# Mutating a nanobody against acylphosphatase

The target is acylphosphatase: MIGSHISIYGEVQGSGFRSWAKEESLKLNLSGWARKASDGSIEIFVQGEQESVNSFISLCWDGPSFAHVDDVLAQDGQHDEGLVGFEIY

The starting nanobody, numbered sequentially rather than by an antibody scheme: QVQLVESGGGSVQAGGSLRLSCAASGSTSSIYAMAWFRQAPGKGREGVAVINSGGGRYDAVKGRFTISQDNAKNTLYLQMNSLKPEDTAMYYCAATEFVPISGYPGVYRVKAYWGQGTQVTVSS

Computed backbone of the complex, before any changes:
């Protein structure tokens, strides 16, 4: 079990990105959260099996159909045993 | 720096099989994962299967599609069995590189490379 903090830059806020992230995380059996950041990016944390986390990160370049992704950053994180499901903030 | 070229698409009747190939060239040493995506008409692109450098795999079309790779040829494969009309889509090969950021241990820029796509059409 691993965690990742992901920052997604581009025309991504207001695109349905956080809802898309929730849907994809459930398909991959990941838990986590997504939020809008003040710098215009979308911040996502996901955790679960390494292969599923890495697949999620790869999918972030596509995102929802209305998003235009310019950059994706990932940072290693720790699994949070208290986090269940996927929350949108 | 990484170029991906898909092949093996075509038309097939329901129940048939196809094998897609994706040849990778260029600076491939930093590739973390390779994947197949698909996009049906009028729909968003979705992940189909992923294989990472540790050998782990994810397959969204359980039991019907198998991802594999041949490292000696830098080639990714998707074996597609028991095809259904809903599998009709443009299939794309993708590669993901995690590029370390100097001065920030544990932080990576995630770079993606995409092929041009190969069409798969499944008729009933």
């Amino acid at each position: 079990m691993i965690g990742s903090h992901i920052s997604i830059y581009g025309e991504v806020q207001g695109s349905g990105f956080r809802s898309w992230a929730k849907e994809e995380s459930l398909k991959l059996n990941l838990s986590g959260w997504a939020r809008k950041a003040s710098d215009g990016s979308i911040e996502i944390f996901v955790q679960g099996e390494q292969e599923s986390v890495n697949s999620f990160i790869s999918l972030c370049w596509d995102g929802p159909s209305f998003a235009h992704v310019d950059d994706v950053l990932a940072q290693d994180g720790q699994h949070d045993e208290g986090l269940v499901g996927f929350e949108i903030y | 720096q990484v170029q991906l070229v898909e092949s093996g698409g075509g038309s097939v009747q329901a129940g048939g099989s196809l094998r897609l190939s994706c040849a990778a060239s260029g600076s491939t040493s930093s590739i973390y994962a390779m994947a197949w995506f698909r996009q049906a008409p009028g729909k968003g692109r979705e992940g189909v299967a992923v294989i990472n450098s540790g050998g782990g795999r994810y397959d969204a079309v359980k039991g019907r599609f198998t991802i594999s790779q041949d490292n000696a040829k830098n080639t990714l494969y998707l074996q597609m069995n028991s095809l259904k009309p809903e599998d009709t889509a443009m299939y794309y090969c993708a590669a993901t590189e995690f590029v370390p950021i100097s001065g920030y241990p544990g932080v990576y820029r995630v770079k993606a490379y995409w092929g041009q796509g190969t069409q798969v059409t499944v008729s009933s």

All structures and binding effects described here are predicted by computation, and none has been measured.

## Round 1: R109G

What happens when CDR3's Arg109 becomes glycine? The mutant comes out behind in the prediction. Arg109 forms a salt bridge with target Asp71 and rests against Leu73. Glycine can do neither, which may be why the nanobody can no longer be placed reliably.

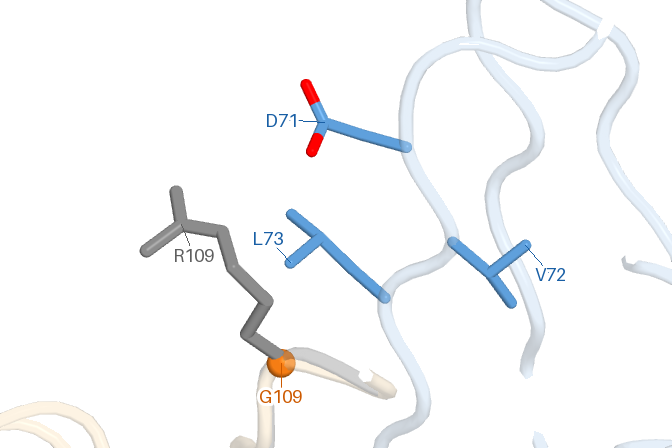
R109G beside target Asp71, Val72 and Leu73, with the old side chain gray, the new residue orange and the target blue. Only one of the repeated predictions is pictured each time, with dashes for its possible hydrogen bonds; a bond that most other predictions lack is treated as absent in the text.

## Round 2: Y32F, N52S, T96D, R109I

How do four mutations across the CDRs fare? The calculation disfavors them, and the starting design remains the parent. No trustworthy pose emerges. Losing Arg109's salt bridge could matter, as could disturbing the hydrogen bonds from Tyr32 to target Asn54 and from Thr96 to target Ser58.

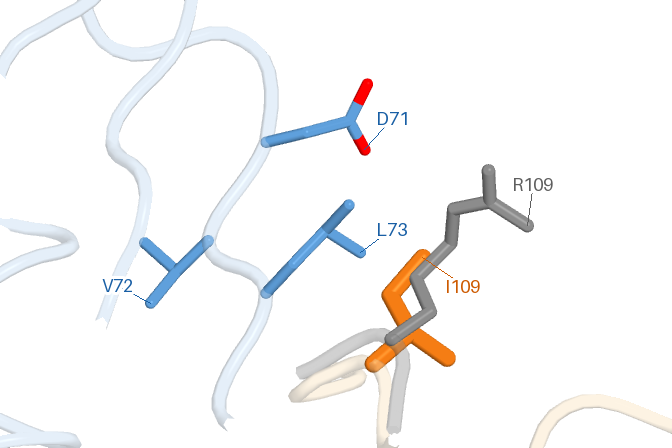
R109I beside target Asp71, Val72 and Leu73.

## Round 3: Y32H, V107S

What about histidine at 32 and serine at 107? This pair comes out ahead in the prediction and becomes the parent. His32 gives up tyrosine's hydrogen bond to target Asn54, and Ser107 only grazes target Gln75, where valine sat snugly. Thr96 settles against target Ser58, but the contacts do not clearly explain the gain.

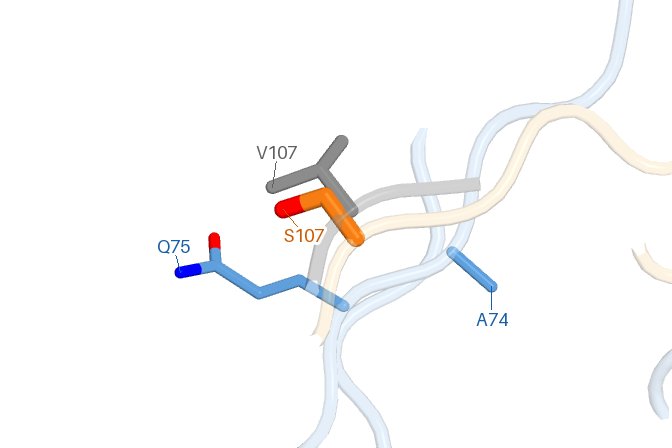
V107S beside target Ala74 and Gln75.

## Round 4: A33I, G54N

Is there room for larger side chains in CDR1 and CDR2? The calculation favors the pair, and both carry forward. Where alanine only brushed target Ser58, Ile33 presses against it and target Asn54. The binder's new Asn54 lies against target Glu51 and hydrogen-bonds to it. Either mutation may help by filling unused space.

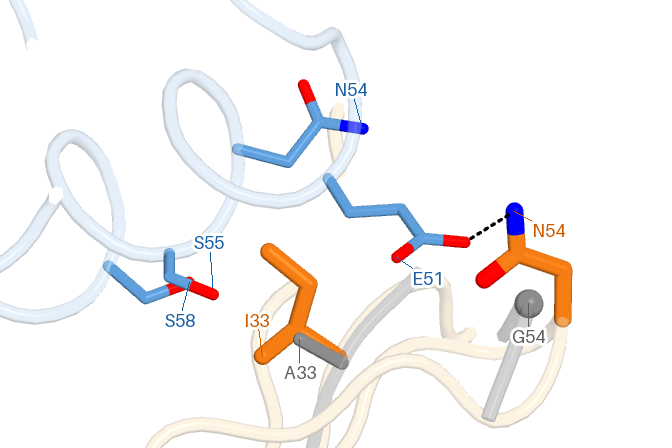
A33I and G54N with target Glu51, Asn54, Ser55 and Ser58.

## Round 5: H32R, N52L, Y58R, Y108V

What comes of introducing two arginines, a leucine and a valine? The set comes out ahead in the prediction and is kept.

Leu52 trades asparagine's hydrogen bonds to target Glu51 and Ser55 for close contact with Ser55 and hydrophobic Leu59. Arg58 replaces tyrosine's hydrogen bond to target Glu24 with a salt bridge, despite the target's positive Lys27 nearby. Val108 keeps the backbone hydrogen bond to target Ala74 and nestles against it, while Arg32 hardly reaches the target. Binder Ser53 also gains a backbone hydrogen bond to target Ser55. No single mutation can take the credit.

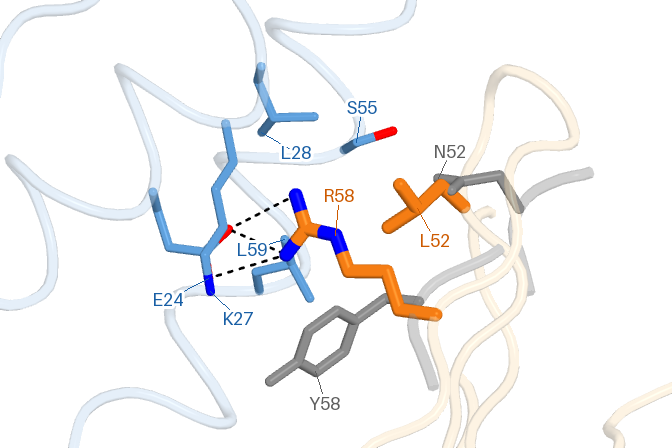
Y58R and N52L near target Glu24, Lys27, Ser55 and Leu59, with the old binder overlaid on the new pose.

## Round 6: T96V, Y104R

How does CDR3 take valine at 96 and arginine at 104? Favored by the calculation, this variant becomes the parent. Valine has threonine's shape without its hydroxyl, so it stays against target Ser58 but loses the hydrogen bond, which appears dispensable. Arg104 skims target Gln75, whereas tyrosine had no stable partner. The source of the gain is unclear.

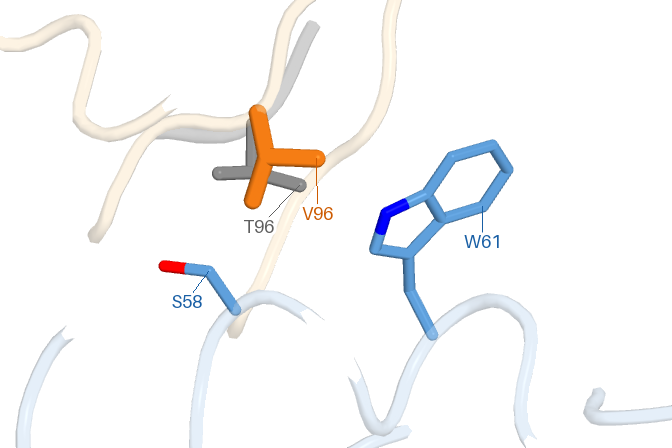
T96V beside target Ser58 and Trp61.

## Round 7: R58L, F98L

Can leucine stand in for both Arg58 and Phe98? The variant falls far behind in the prediction. The nanobody shifts, and Leu58 meets target Glu51 with no salt bridge to Glu24. Leu98 loses the aromatic ring's contacts with target Asn54, Ile57 and Ser58. Either loss could be costly.

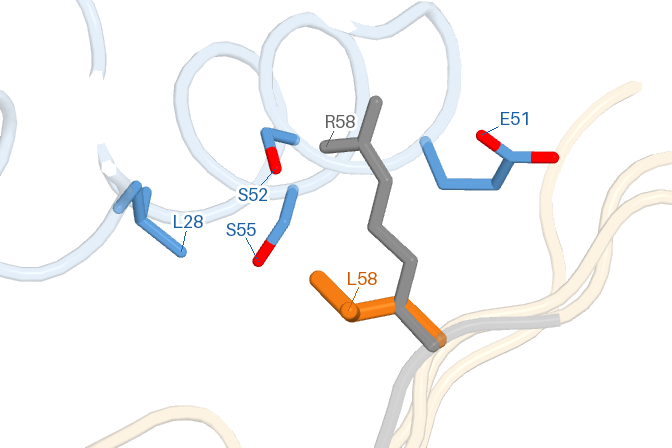
R58L near target Leu28, Glu51, Ser52 and Ser55, with the old binder overlaid on the new pose.

## Round 8: R32N, L52T

What do smaller polar residues do at 32 and 52? They are strongly disfavored by the calculation. Position 32 stays peripheral, but Thr52 contacts target Glu51 instead of Ser55 and Leu59. Binder Ser53 and Asn54 lose their backbone hydrogen bonds to target Ser55, and Arg58 loses its salt bridge, suggesting that CDR2 sits less well.

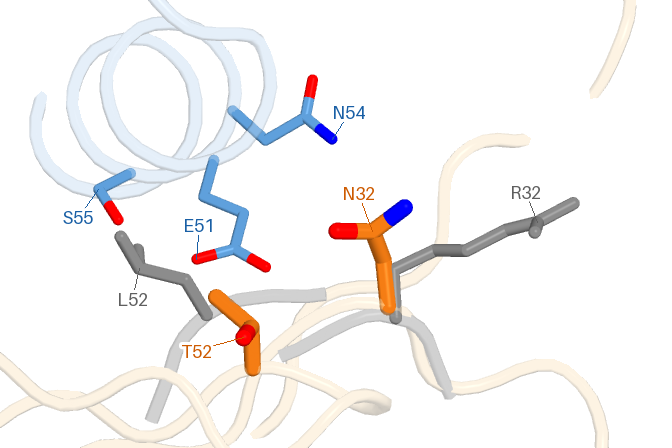
L52T and R32N near target Glu51, Asn54 and Ser55, with the old binder overlaid on the new pose.

## Round 9: L52Y

Does tyrosine suit position 52? This single mutation comes out far behind in the prediction. Tyr52 still touches target Ser55 but loses Leu59, and both CDR2 backbone hydrogen bonds to Ser55 disappear. Leucine's size and hydrophobic shape probably let the loop lie close to the helix.

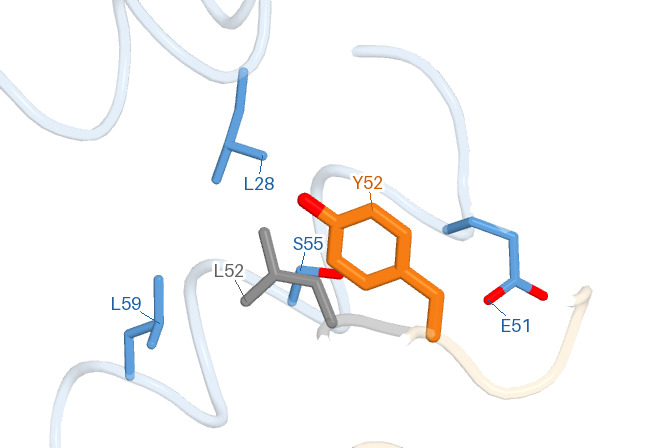
L52Y with target Leu28, Glu51, Ser55 and Leu59.

## Round 10: S53F, F98D

What if position 53 gains a ring and 98 swaps its ring for a charge? The calculation heavily disfavors this and finds no dependable pose. Aspartate is probably a poor replacement for Phe98 beside the target's hydrophobic Ile57, and Phe53 may disrupt the backbone hydrogen bond to target Ser55.

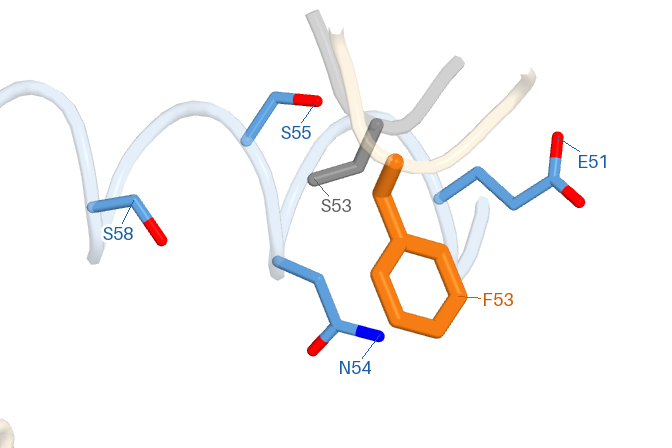
S53F with target Glu51, Asn54, Ser55 and Ser58.

## Round 11: A112G

What does removing Ala112's methyl group do? The mutant comes out ahead in the prediction and becomes the parent. Alanine leans on target Trp61, while glycine makes only glancing contact, so the contacts do not explain the result. Extra backbone freedom in CDR3 is one possibility.

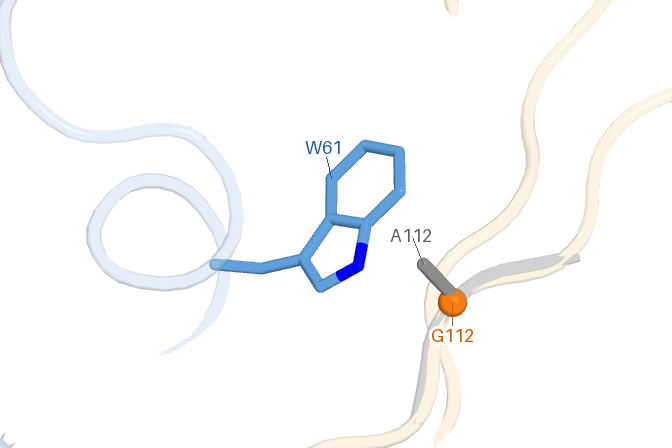
A112G beside target Trp61.

## Round 12: R58Y

How does the original tyrosine fare at 58 now? It is strongly disfavored by the calculation. Tyr58 hydrogen-bonds to target Glu24 and lies against Lys27, but cannot form arginine's salt bridge. As the only mutation, it suggests that pairing charges with Glu24 outweighs any repulsion from Lys27.

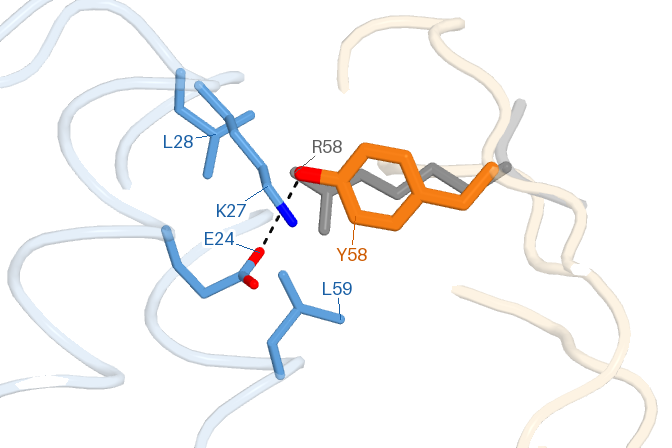
R58Y with target Glu24, Lys27, Leu28 and Leu59.

## Round 13: R32G, I33T

What follows from shrinking two CDR1 neighbors? The prediction puts the variant far behind. Thr33 keeps isoleucine's contact with target Ser58 and adds a hydrogen bond, but Gly32 loses arginine's faint contacts and the nanobody moves. An extra hydrogen bond does not guarantee better predicted binding.

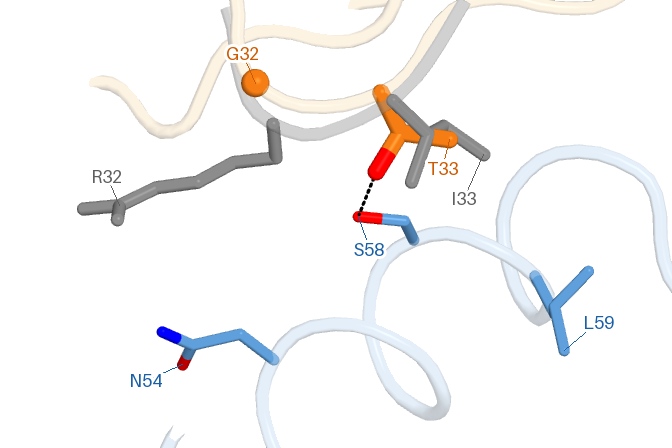
I33T and R32G with target Asn54, Ser58 and Leu59.

## Round 14: L52Y, R58K

How does tyrosine at 52 combine with lysine at 58? The calculation disfavors the pair by a wide margin. Tyr52 again misses target Leu59, and Lys58, positive but shorter than arginine, makes no salt bridge to target Glu24. L52Y already fared badly alone, so lysine's share is uncertain.

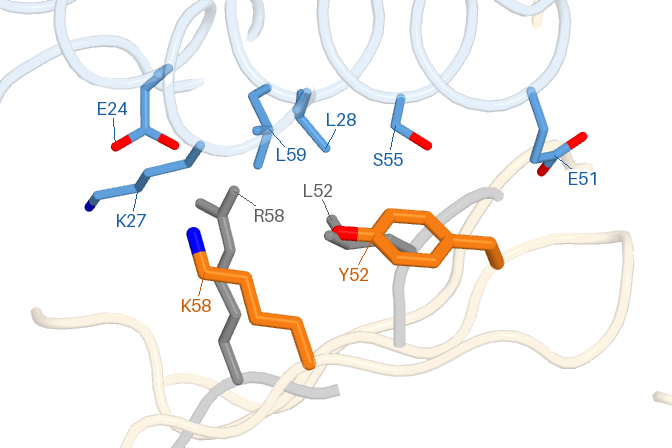
L52Y and R58K with target Glu24, Lys27, Ser55 and Leu59.

## Round 15: S53Y, N54H, V96T, V108Y

What about two rings in CDR2 plus two reversions in CDR3? Together they land far behind in the prediction. The pose changes, and Tyr53 and His54 lose stable contact, including the hydrogen bonds to target Ser52 and Ser55. Thr96 lacks valine's contact with target Trp61, and Tyr108 retains only the backbone bond to target Ala74. The blame cannot be divided.

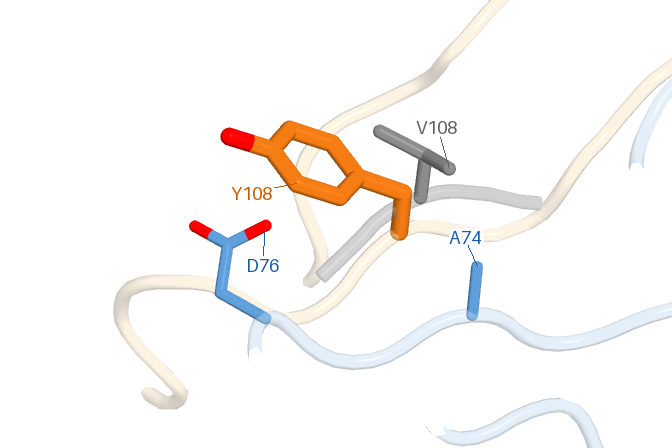
V108Y beside target Ala74 and Asp76.

## Round 16: S53N, S107L

Can two serines give way to asparagine and leucine? This variant is heavily disfavored by the calculation. Leu107 makes fuller contact than serine, reaching target Leu73 and Gln75. However, the nanobody repositions, Asn53 loses the backbone bond to target Ser55, and framework Phe37 leaves target Trp61 and Asp62. Those losses may outweigh the gain.

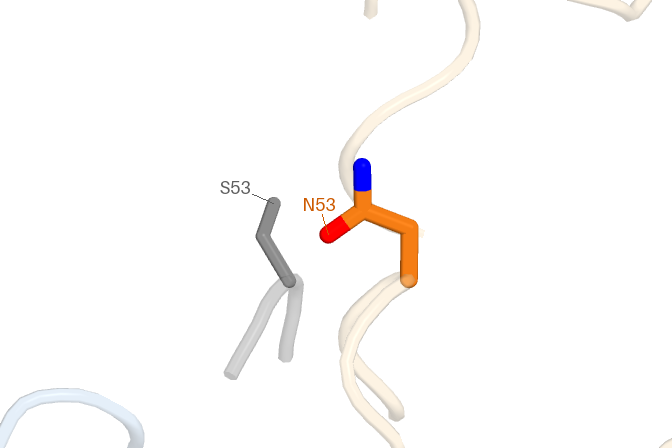
S53N with the old binder overlaid on the new pose and no target residue near enough to draw.

## Round 17: R32Y, S53N

And if Asn53 comes with tyrosine at 32? The pair comes out behind in the prediction. Asn53 keeps the backbone bond to target Ser55 this time, and Tyr32 meets target Asn54 more fully than arginine did. The contacts offer no clear reason for the decline.

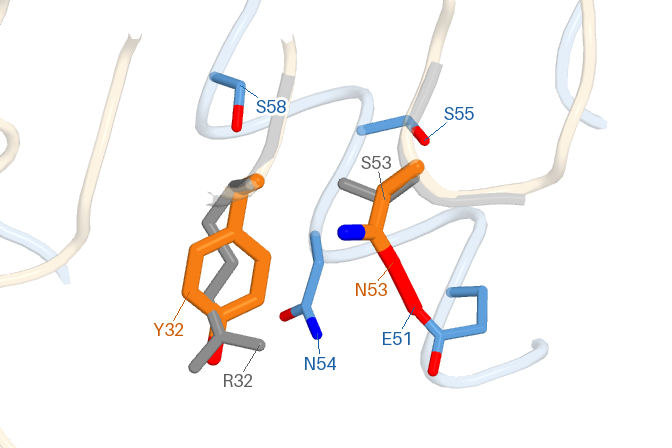
S53N and R32Y with target Glu51, Asn54, Ser55 and Ser58.

## Round 18: F98W, V110D

How does CDR3 handle a larger ring and a new negative charge? The calculation strongly disfavors them, leaving the pose uncertain. Tryptophan may crowd Phe98's site at target Ile57, while Asp110 puts a charge where valine met the target's hydrophobic Val72. Either could be responsible.

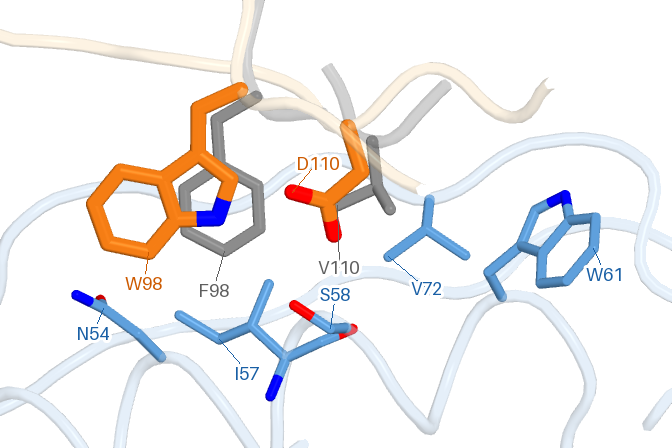
V110D and F98W near target Ile57, Trp61 and Val72, with the variant overlaid on the parent's pose.

## The final design

The best design is the one from round 11: QVQLVESGGGSVQAGGSLRLSCAASGSTSSIRIMAWFRQAPGKGREGVAVILSNGGRRDAVKGRFTISQDNAKNTLYLQMNSLKPEDTAMYYCAAVEFVPISGRPGSVRVKGYWGQGTQVTVSS

It carries Y32R, A33I, N52L, G54N, Y58R, T96V, Y104R, V107S, Y108V and A112G. It comes out far ahead of the start in the prediction, with a confidently modelled interface.

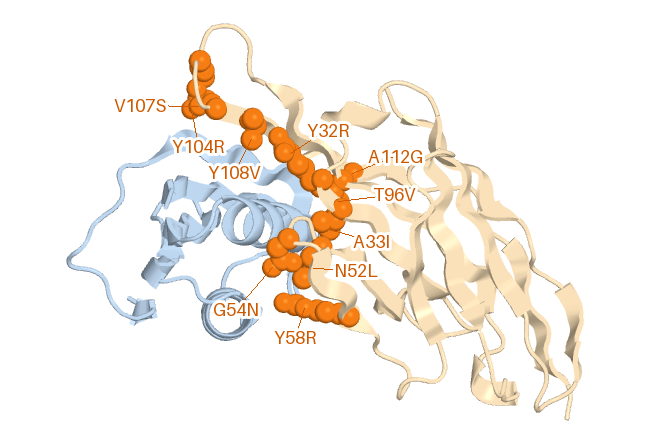
The final complex, with the target pale blue, the binder pale orange and the mutated side chains as orange spheres.

## What this target wants from a binder

Along the target's strand, the predictions favor backbone pairing from binder Gly106, Val108 and Val110 to target Asp76, Ala74 and Val72, with binder Arg109 bridging to target Asp71.

Across the helices, they favor hydrophobic binder side chains: Ile33, Val96 and Phe98 around target Ser58, Leu52 against target Leu59, and Phe37, Ala94 and Trp114 around target Trp61. In CDR2, they favor compact, polar Ser53 and Asn54 with backbones bonded to target Ser55, and Arg58 paired with target Glu24. Single mutations give the clearest support for binder Leu52, Arg58, Arg109 and Gly112.

The predictions argue against giving up either salt bridge or placing tyrosine at binder position 52. Less certainly, because these mutations came in groups, they also disfavor enlarging Ser53, replacing Phe98 or putting a negative charge at 110.